# Mutating a minibinder against a GIY-YIG nuclease family protein

The target is a GIY-YIG nuclease family protein from Bradyrhizobium.

Target sequence: MIDLADYTKPIRDALRNGGFACVYAVASADKTRVGYSQDLPSTITRLQASSPSELSLEGALWVPDRGIATNISKAVHCDLMPNRTSGGWFNLPAPSAAQAIEIAAFRIYPSAAMVWHNELMQQCRWRAIG

Starting binder: SEFDDENEPDTPARRARLRRYARKRDRYFAAVRARYAALGKTVETFTPEDLKQIFIQVVIAQIDNYNAQ

Predicted complex (target, then binder):
């Protein structure tokens, strides 16, 4: 579960400007969306605007660039195809989708630097408070 | 979606700024990896924890660069 309150402007700017990207799992009622984003708050705002249910951000895996995120997201969509309902939404629990993200990431990029959002925020918050 | 700020227009100045930060990020990755190499860690021996710490150190360096202006 992610709370975007710790995703402060200095951290958000560093990730955006550096070209970092994440692969996310977002729950809406009993369905989970898997996608990628370079600006997670903007992505969640857009998804919420088109969703009748309140979204819950389960997890986001940060990776060094968009290409890596795109490839991981595509692999997860393939791995979860039997559970697909529409677009990037899947009929499975959000924790299972987050696990699928980690499995696909390690399979495709075992040597890529990567970190889950909450751990990144926990390690960086001293810098953001300044 | 695209690499866009909330309402920042896509201008040559914005594109140049973003390229500059991306070049610094790549230099930070190289520098952190070189420090690990000096400690006897190579790409063949990086653990998942090493890779995570490399990422965190690069992000911290990028934040510090942004704050220093």
């Amino acid at each position: 579960m992610i709370d975007l309150a710790d995703y402060t402007k200095p951290i958000r700017d560093a990730l955006r400007n550096g070209g970092f990207a994440c692969v996310y799992a977002v729950a809406s009622a009993d369905k989970t969306r898997v996608g990628y984003s370079q600006d997670l708050p903007s992505t969640i705002t857009r998804l919420q605007a088109s969703s009748p249910s309140e979204l819950s951000l389960e997890g986001a895996l940060w990776v060094p660039d968009r290409g890596i995120a795109t490839n991981i997201s595509k692999a997860v969509h393939c791995d979860l195809m039997p559970n697909r309902t529409s677009g990037g939404w899947f009929n499975l629990p959000a924790p299972s989708a987050a696990q699928a993200i980690e499995i696909a990431a390690f399979r495709i990029y075992p040597s890529a630097a990567m970190v889950w959002h909450n751990e990144l925020m926990q390690q960086c918050r001293w810098r953001a408070i300044g | 979606s695209e690499f866009d700020d909330e309402n920042e227009p896509d201008t040559p100045a914005r594109r140049a700024r973003l390229r500059r930060y991306a070049r610094k990020r790549d230099r930070y990755f190289a520098a952190v990896r070189a420090r690990y190499a000096a400690l006897g860690k190579t790409v063949e021996t990086f653990t998942p924890e090493d890779l995570k710490q490399i990422f965190i150190q690069v992000v911290i360096a990028q934040i510090d660069n942004y704050n220093a202006q």

Every structure and binding effect described here is a computed prediction, not a measurement.

1. In our computational screen, F55W with I63W is predicted to bind far more weakly than the starting design, our baseline. Both positions lie on the binder's second helix. Phe55 sits among the target's Phe20, Trp62, Val63, Pro64 and Val115, while Ile63 rests against its Ile11, Ala14, Cys124 and Arg127. Tryptophan may be too bulky for one or both sites, but the mutant has no reliable modelled pose to check. The baseline stays.

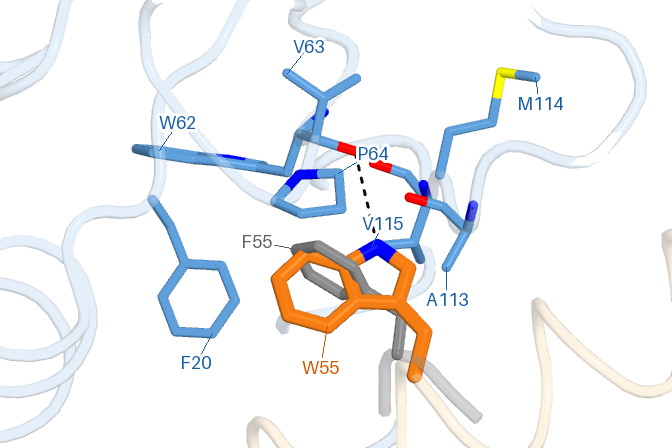
F55W among target Phe20, Trp62, Pro64 and Val115, with the old side chain in gray, the new one in orange and target residues in blue. Only one of the repeated predictions is pictured each time, with dashes for its possible hydrogen bonds; a bond that most other predictions lack is treated as absent in the text.

2. With E2G and L51V in place, the binder appears to match the baseline in predicted binding. Glu2, in a loop, has no steady contact to lose. On the second helix, the shorter valine meets target Ala113 where leucine met Ser111 and Ala112, suggesting that this stretch accepts either aliphatic side chain. Neither mutation is kept.

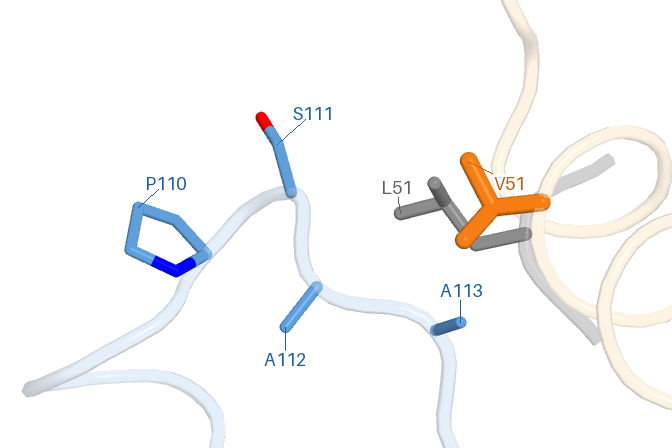
L51V beside target Pro110, Ser111, Ala112 and Ala113.

3. Bottom line on E6G with F55Q: much poorer predicted binding. The mutant cannot be placed on the target with confidence. Binder Glu6 is a loop residue without a steady partner, so suspicion falls on position 55, where a polar amide would be a poor substitute for a ring surrounded by hydrophobic residues. The pairing leaves that unproven, and both mutations are dropped.

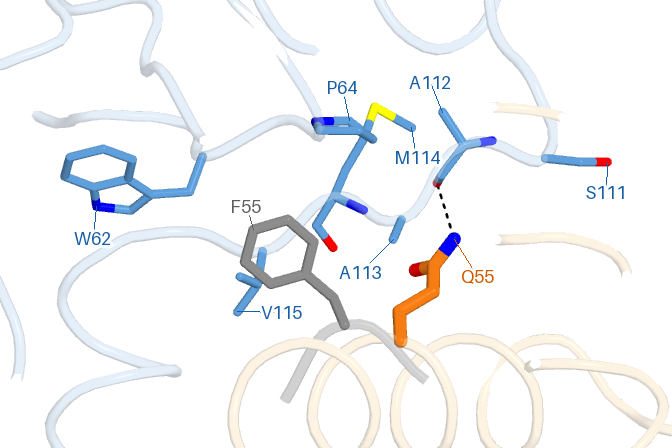
F55Q with target Trp62, Pro64, Ala113 and Val115.

4. Flagging E6W with V59W: predicted to be far looser than the baseline. Val59, on the binder's second helix, nestles against target Leu15, Phe20 and Leu120. A site that fits valine plausibly lacks room for an indole ring, although no dependable pose emerges and the loop mutation could contribute. The baseline is unchanged.

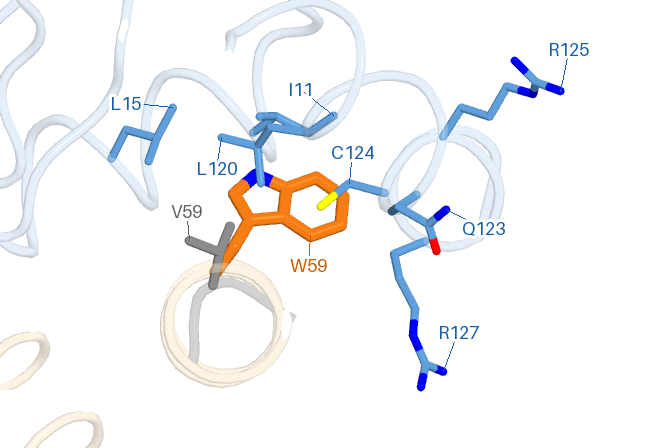
V59W, laid onto the earlier design's pose, near target Ile11, Leu15, Leu120 and Cys124.

5. For the I56L and D64P mutant, the computed affinity declines steeply. In the baseline, binder Ile56 touches target Val115 and Gln123, and binder Asp64 forms a salt bridge with target Arg127. Proline removes that charge and, lacking a backbone NH, may distort the second helix. That seems more disruptive than exchanging isoleucine for leucine, but the mutations come together and the resulting pose is uncertain. Both are discarded.

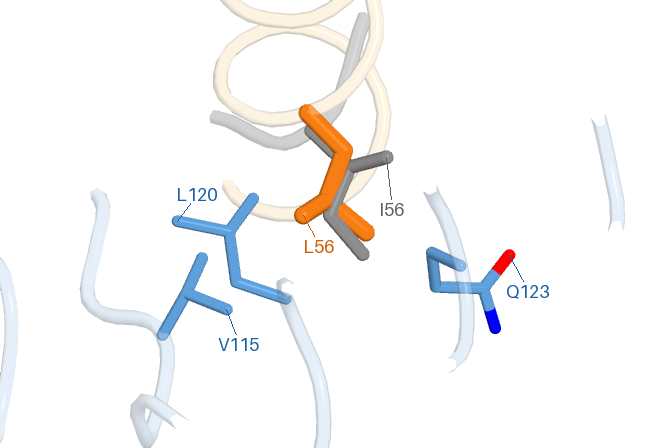
I56L next to target Val115, Leu120 and Gln123.

6. The predicted outcome of F29L with K52Y is a greatly destabilized complex. Phe29, on the binder's first helix, lies against target Phe20 and Pro64. Lys52, on the second, leans on target Val115 and pairs with Glu119. The mutant gives up a ring at one site and a positive charge at the other, and has no convincing pose to show which matters more. Neither mutation carries forward.

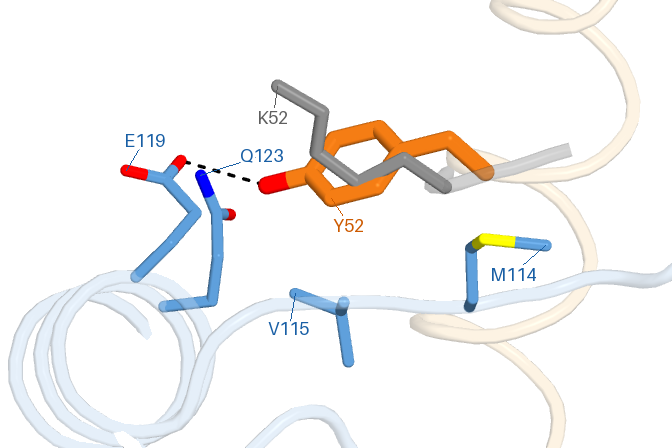
K52Y near target Met114, Val115, Glu119 and Gln123.

7. In our screen, R25H with F55L is predicted to weaken binding severely. Arg25 reaches from the binder's first helix to hydrogen bond with the target backbone at Gly18 and Pro64. Histidine may be too short to do the same, and leucine may underfill the hydrophobic site of binder Phe55. Both ideas are inferences, since the mutant's placement is unreliable. The baseline holds.

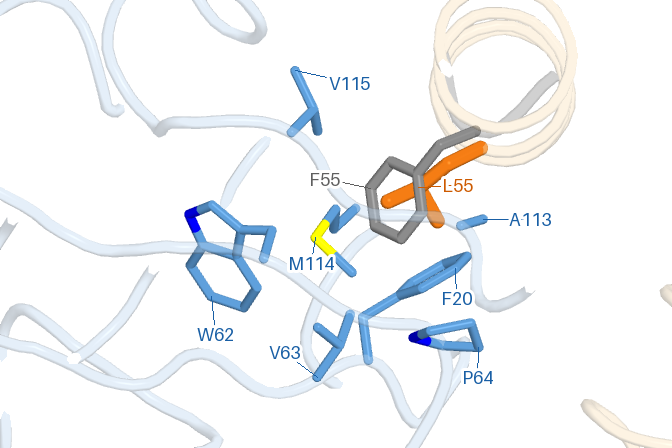
F55L among target Phe20, Trp62, Val63, Pro64 and Val115.

8. With Y21S and I63W in place, the modelled binder appears to underperform the baseline by a wide margin. Serine removes the first-helix ring that rests on target Asn17, while tryptophan adds bulk beside target Ile11, Ala14 and Cys124. No trustworthy pose results. I63W has now featured in two large predicted losses, which hints at crowding, though it never acts alone. The pair is set aside.

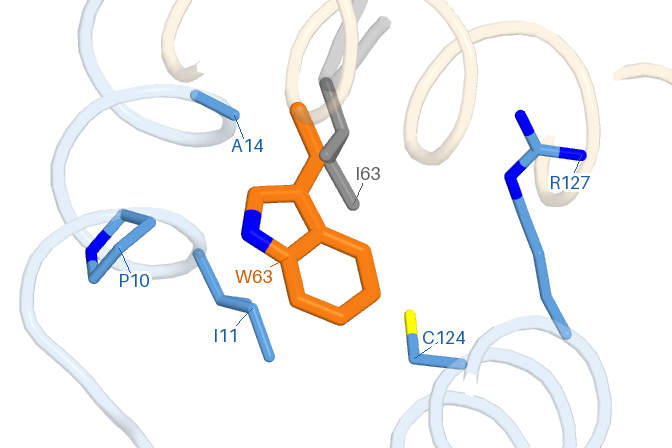
I63W beside target Pro10, Ile11, Ala14, Cys124 and Arg127.

9. Bottom line on Q62L with N67Q: improved predicted binding. Both sit toward the end of the binder's second helix. Gln62 touched target Ala14, whereas leucine settles against target Phe20, a natural partner for a nonpolar side chain. Asn67 only grazed target Pro10 and Arg127, and the longer glutamine hydrogen bonds to the Arg127 backbone. Binder Phe55, Ile63 and Tyr66 also pick up packing. Either mutation could be responsible, and both enter the new baseline.

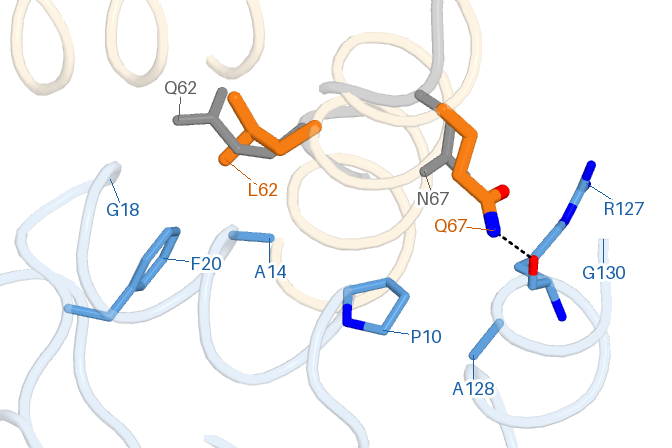
Q62L and N67Q with target Pro10, Ala14, Phe20 and Arg127.

10. Flagging L51Y with K52F: probably indistinguishable from the baseline in computed binding. Binder Tyr51 keeps the packing along target Ser111 to Ala113 and adds a hydrogen bond to the Ser111 backbone. Binder Phe52 loses the salt bridge to target Glu119 but still lies against it and reaches Gln123. Gains and losses may cancel, and both positions seem able to house a ring. The baseline stays.

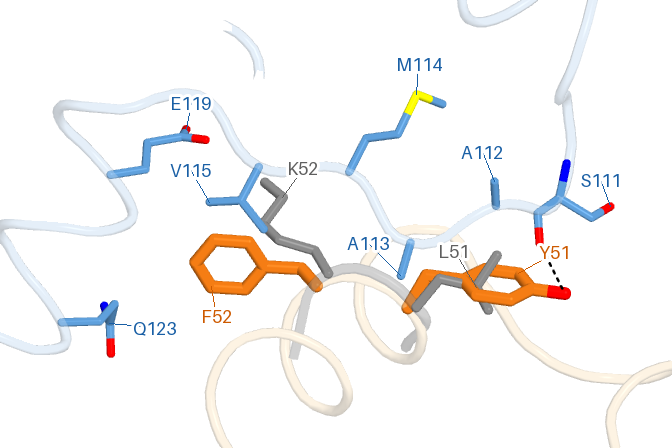
L51Y and K52F along target Ser111, Ala113, Val115, Glu119 and Gln123.

11. For the Y21R and F29L mutant, the predicted affinity declines. Arginine at binder position 21 still touches target Asn17, but Leu29 no longer holds target Phe20 and Pro64. Binder Arg25 also loses its hydrogen bond to target Gly18. In this pose, taking the first helix's ring off that patch is a plausible cost, consistent with mutant 6, although F29L is isolated in neither. Both mutations are dropped.

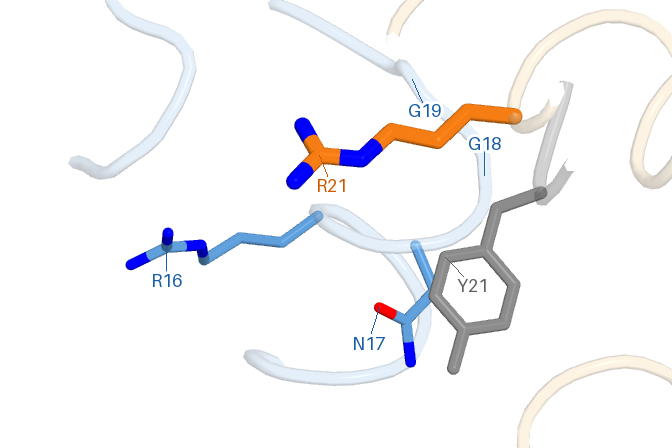
Y21R near target Arg16, Asn17, Gly18 and Gly19.

12. The computed outcome of E8Q with V58A is a less stable complex. Glu8, in a binder loop, forms a salt bridge with target Arg16 that neutral glutamine cannot keep. Val58, on the second helix, just brushes target Phe20, and alanine falls short of it. Either loss could matter, and the baseline keeps both original residues.

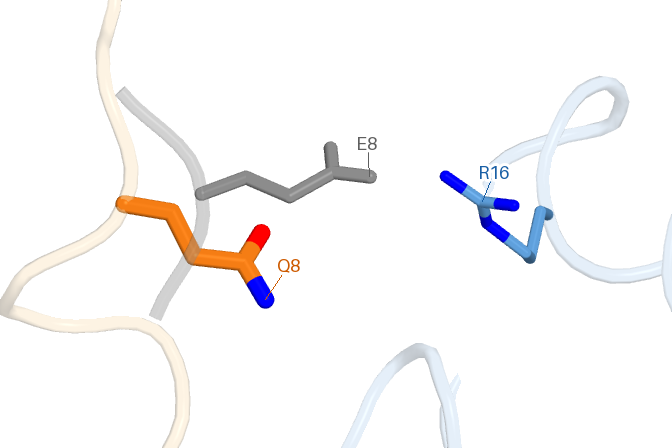
E8Q beside target Arg16.

13. In our computational screen, L62Y with D64Y is predicted to weaken binding. Binder Tyr62 spreads over target Ala14, Asn17, Gly18 and Phe20 and hydrogen bonds to the Asn17 backbone. However, binder Tyr64 trades the salt bridge with target Arg127 for a glancing touch, and binder Phe29 comes off target Phe20. Those losses may outweigh the gains, a reminder that a better-connected residue need not mean a better design. Neither mutation is kept.

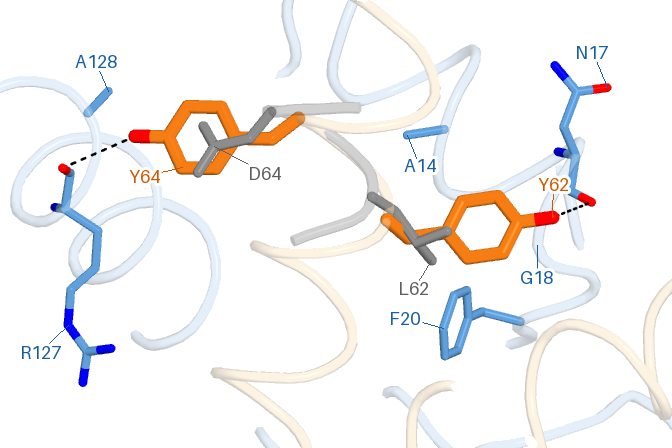
L62Y and D64Y with target Ala14, Asn17, Phe20 and Arg127.

14. With F3L and E6R in place, the binder is expected to match the baseline. Both lie in its N-terminal loop. Position 3 merely skims the target, at Arg33 before and Arg46 after. Binder Glu6 pairs with target Arg66 in the current baseline, and reversing its charge removes that bridge at no evident net cost, which suggests the bridge is dispensable. The baseline is unchanged.

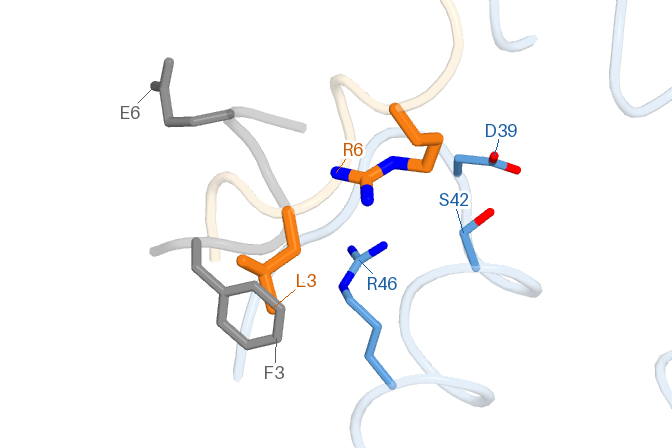
F3L and E6R, with the old binder laid onto the new pose, near target Asp39, Ser42 and Arg46.

15. Bottom line on Y36L with F46A: stronger predicted binding. Neither binder position, 36 on the first helix or 46 in a loop, has a steady target contact before or after, so direct contacts do not explain the result. The pose does shift. Binder Tyr21 moves from target Asn17 to Arg66, binder Lys24 settles on target Asn17 and Gly18, and binder Arg25 lets go of target Gly18 and Phe20. Trimming the aromatic residues may alter how the helices sit together. This mutant becomes the baseline.

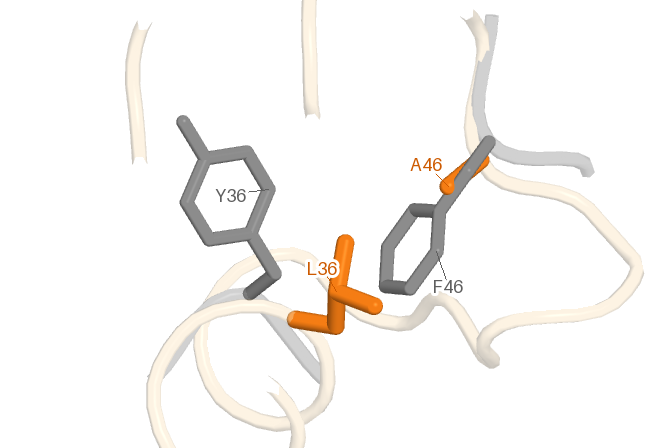
Y36L and F46A, with the old binder laid onto the new pose and no target residue close enough to draw.

16. Flagging Y28F with F29R: predicted to be tighter than the baseline. In the shifted pose, binder Tyr28 is the first-helix ring on target Phe20 and Pro64, and position 29 has no steady contact as either phenylalanine or arginine. Phe28 keeps that packing and adds target Ala113. Shedding the hydroxyl may suit this nonpolar patch, while arginine may suit a position now off the interface. The credit cannot be divided, and both join the baseline.

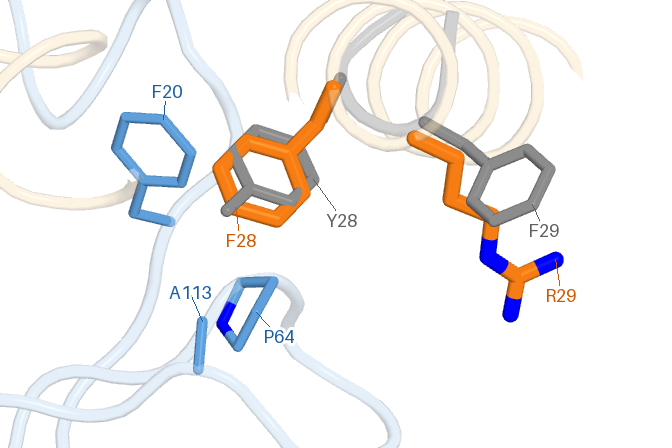
Y28F and F29R with target Phe20, Pro64 and Ala113.

17. For the F3L and Q67L mutant, the modelled affinity holds steady. In the binder's loop, Leu3 makes fuller contact with target Tyr36 than phenylalanine did. At binder position 67, glutamine now rests on target Pro10, and leucine does the same. These peripheral sites seem tolerant, and the baseline stays.

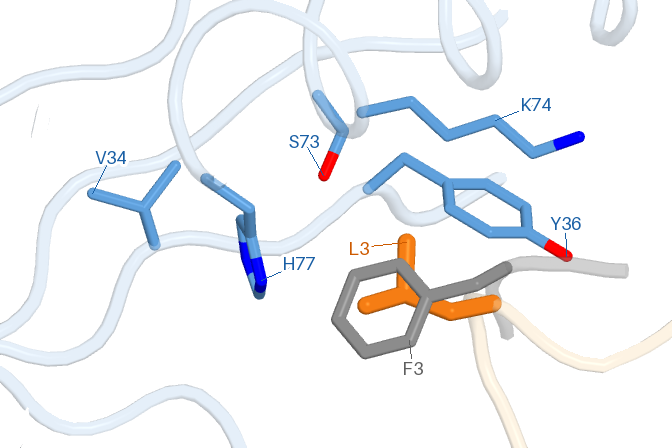
F3L near target Val34, Tyr36, Ser73, Lys74 and His77.

18. The predicted outcome of D5N with F28R is a far less stable complex. Asparagine at binder loop position 5 loses the salt bridge to target Arg66. Binder Arg28 hydrogen bonds to the target backbone at Gly18, Gly19 and Pro64 and still touches Phe20, but gives up the ring's packing against Pro64 and Ala113. The new polar contacts apparently cannot repay the combined losses. Both mutations are rejected.

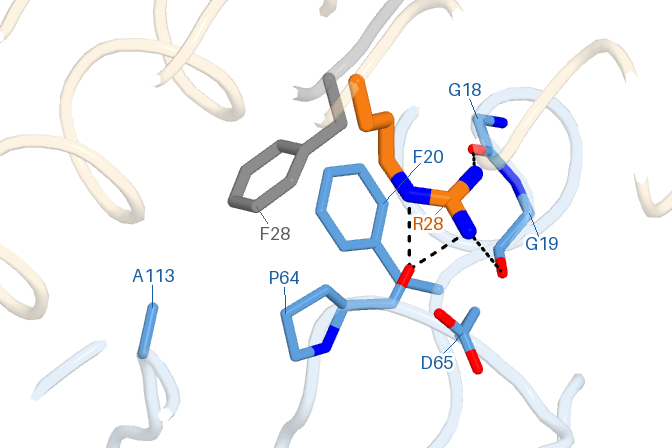
F28R among target Gly18, Gly19, Phe20, Pro64 and Asp65.

The best design overall is mutant 16, which carries Y28F, F29R, Y36L, F46A, Q62L and N67Q and is predicted to bind far better than the start.

Final binder: SEFDDENEPDTPARRARLRRYARKRDRFRAAVRARLAALGKTVETATPEDLKQIFIQVVIALIDNYQAQ

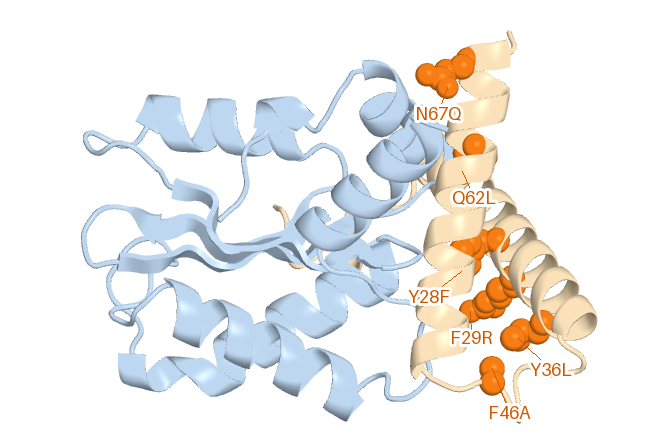
The whole final complex, with the target in pale blue, the binder in pale orange and side chains that differ from the start as orange spheres.

The predictions favor a binder that covers the target's hydrophobic surface around Phe20, Pro64, Ala113 and Val115 with closely fitted nonpolar side chains. The binder's second helix carries most of this interface, with phenylalanine at 55, a compact valine at 59, isoleucines at 56, 60 and 63, and leucine at 62. The first helix adds a ring against target Phe20 and Pro64, supplied in the final pose by Phe28.

Around that core, the favored design uses polar partners. Binder Glu2 and Asp5 pair with target Arg33 and Arg66, binder Lys52 pairs with target Glu119, and binder Tyr21, Lys24 and Tyr66 make hydrogen bonds. Binder positions 3, 51 and 67 look tolerant, and smaller residues at 36 and 46 are favored as a pair despite lying off the interface.

Because the mutations come in pairs, the warnings are inferences. The predictions argue against tryptophan at binder positions 55, 59 or 63, a smaller or polar residue at 55, arginine at 28, and proline within the second helix. They also counsel care in removing the binder's acidic residues at 5, 8 and 64 wherever these pair with a target arginine.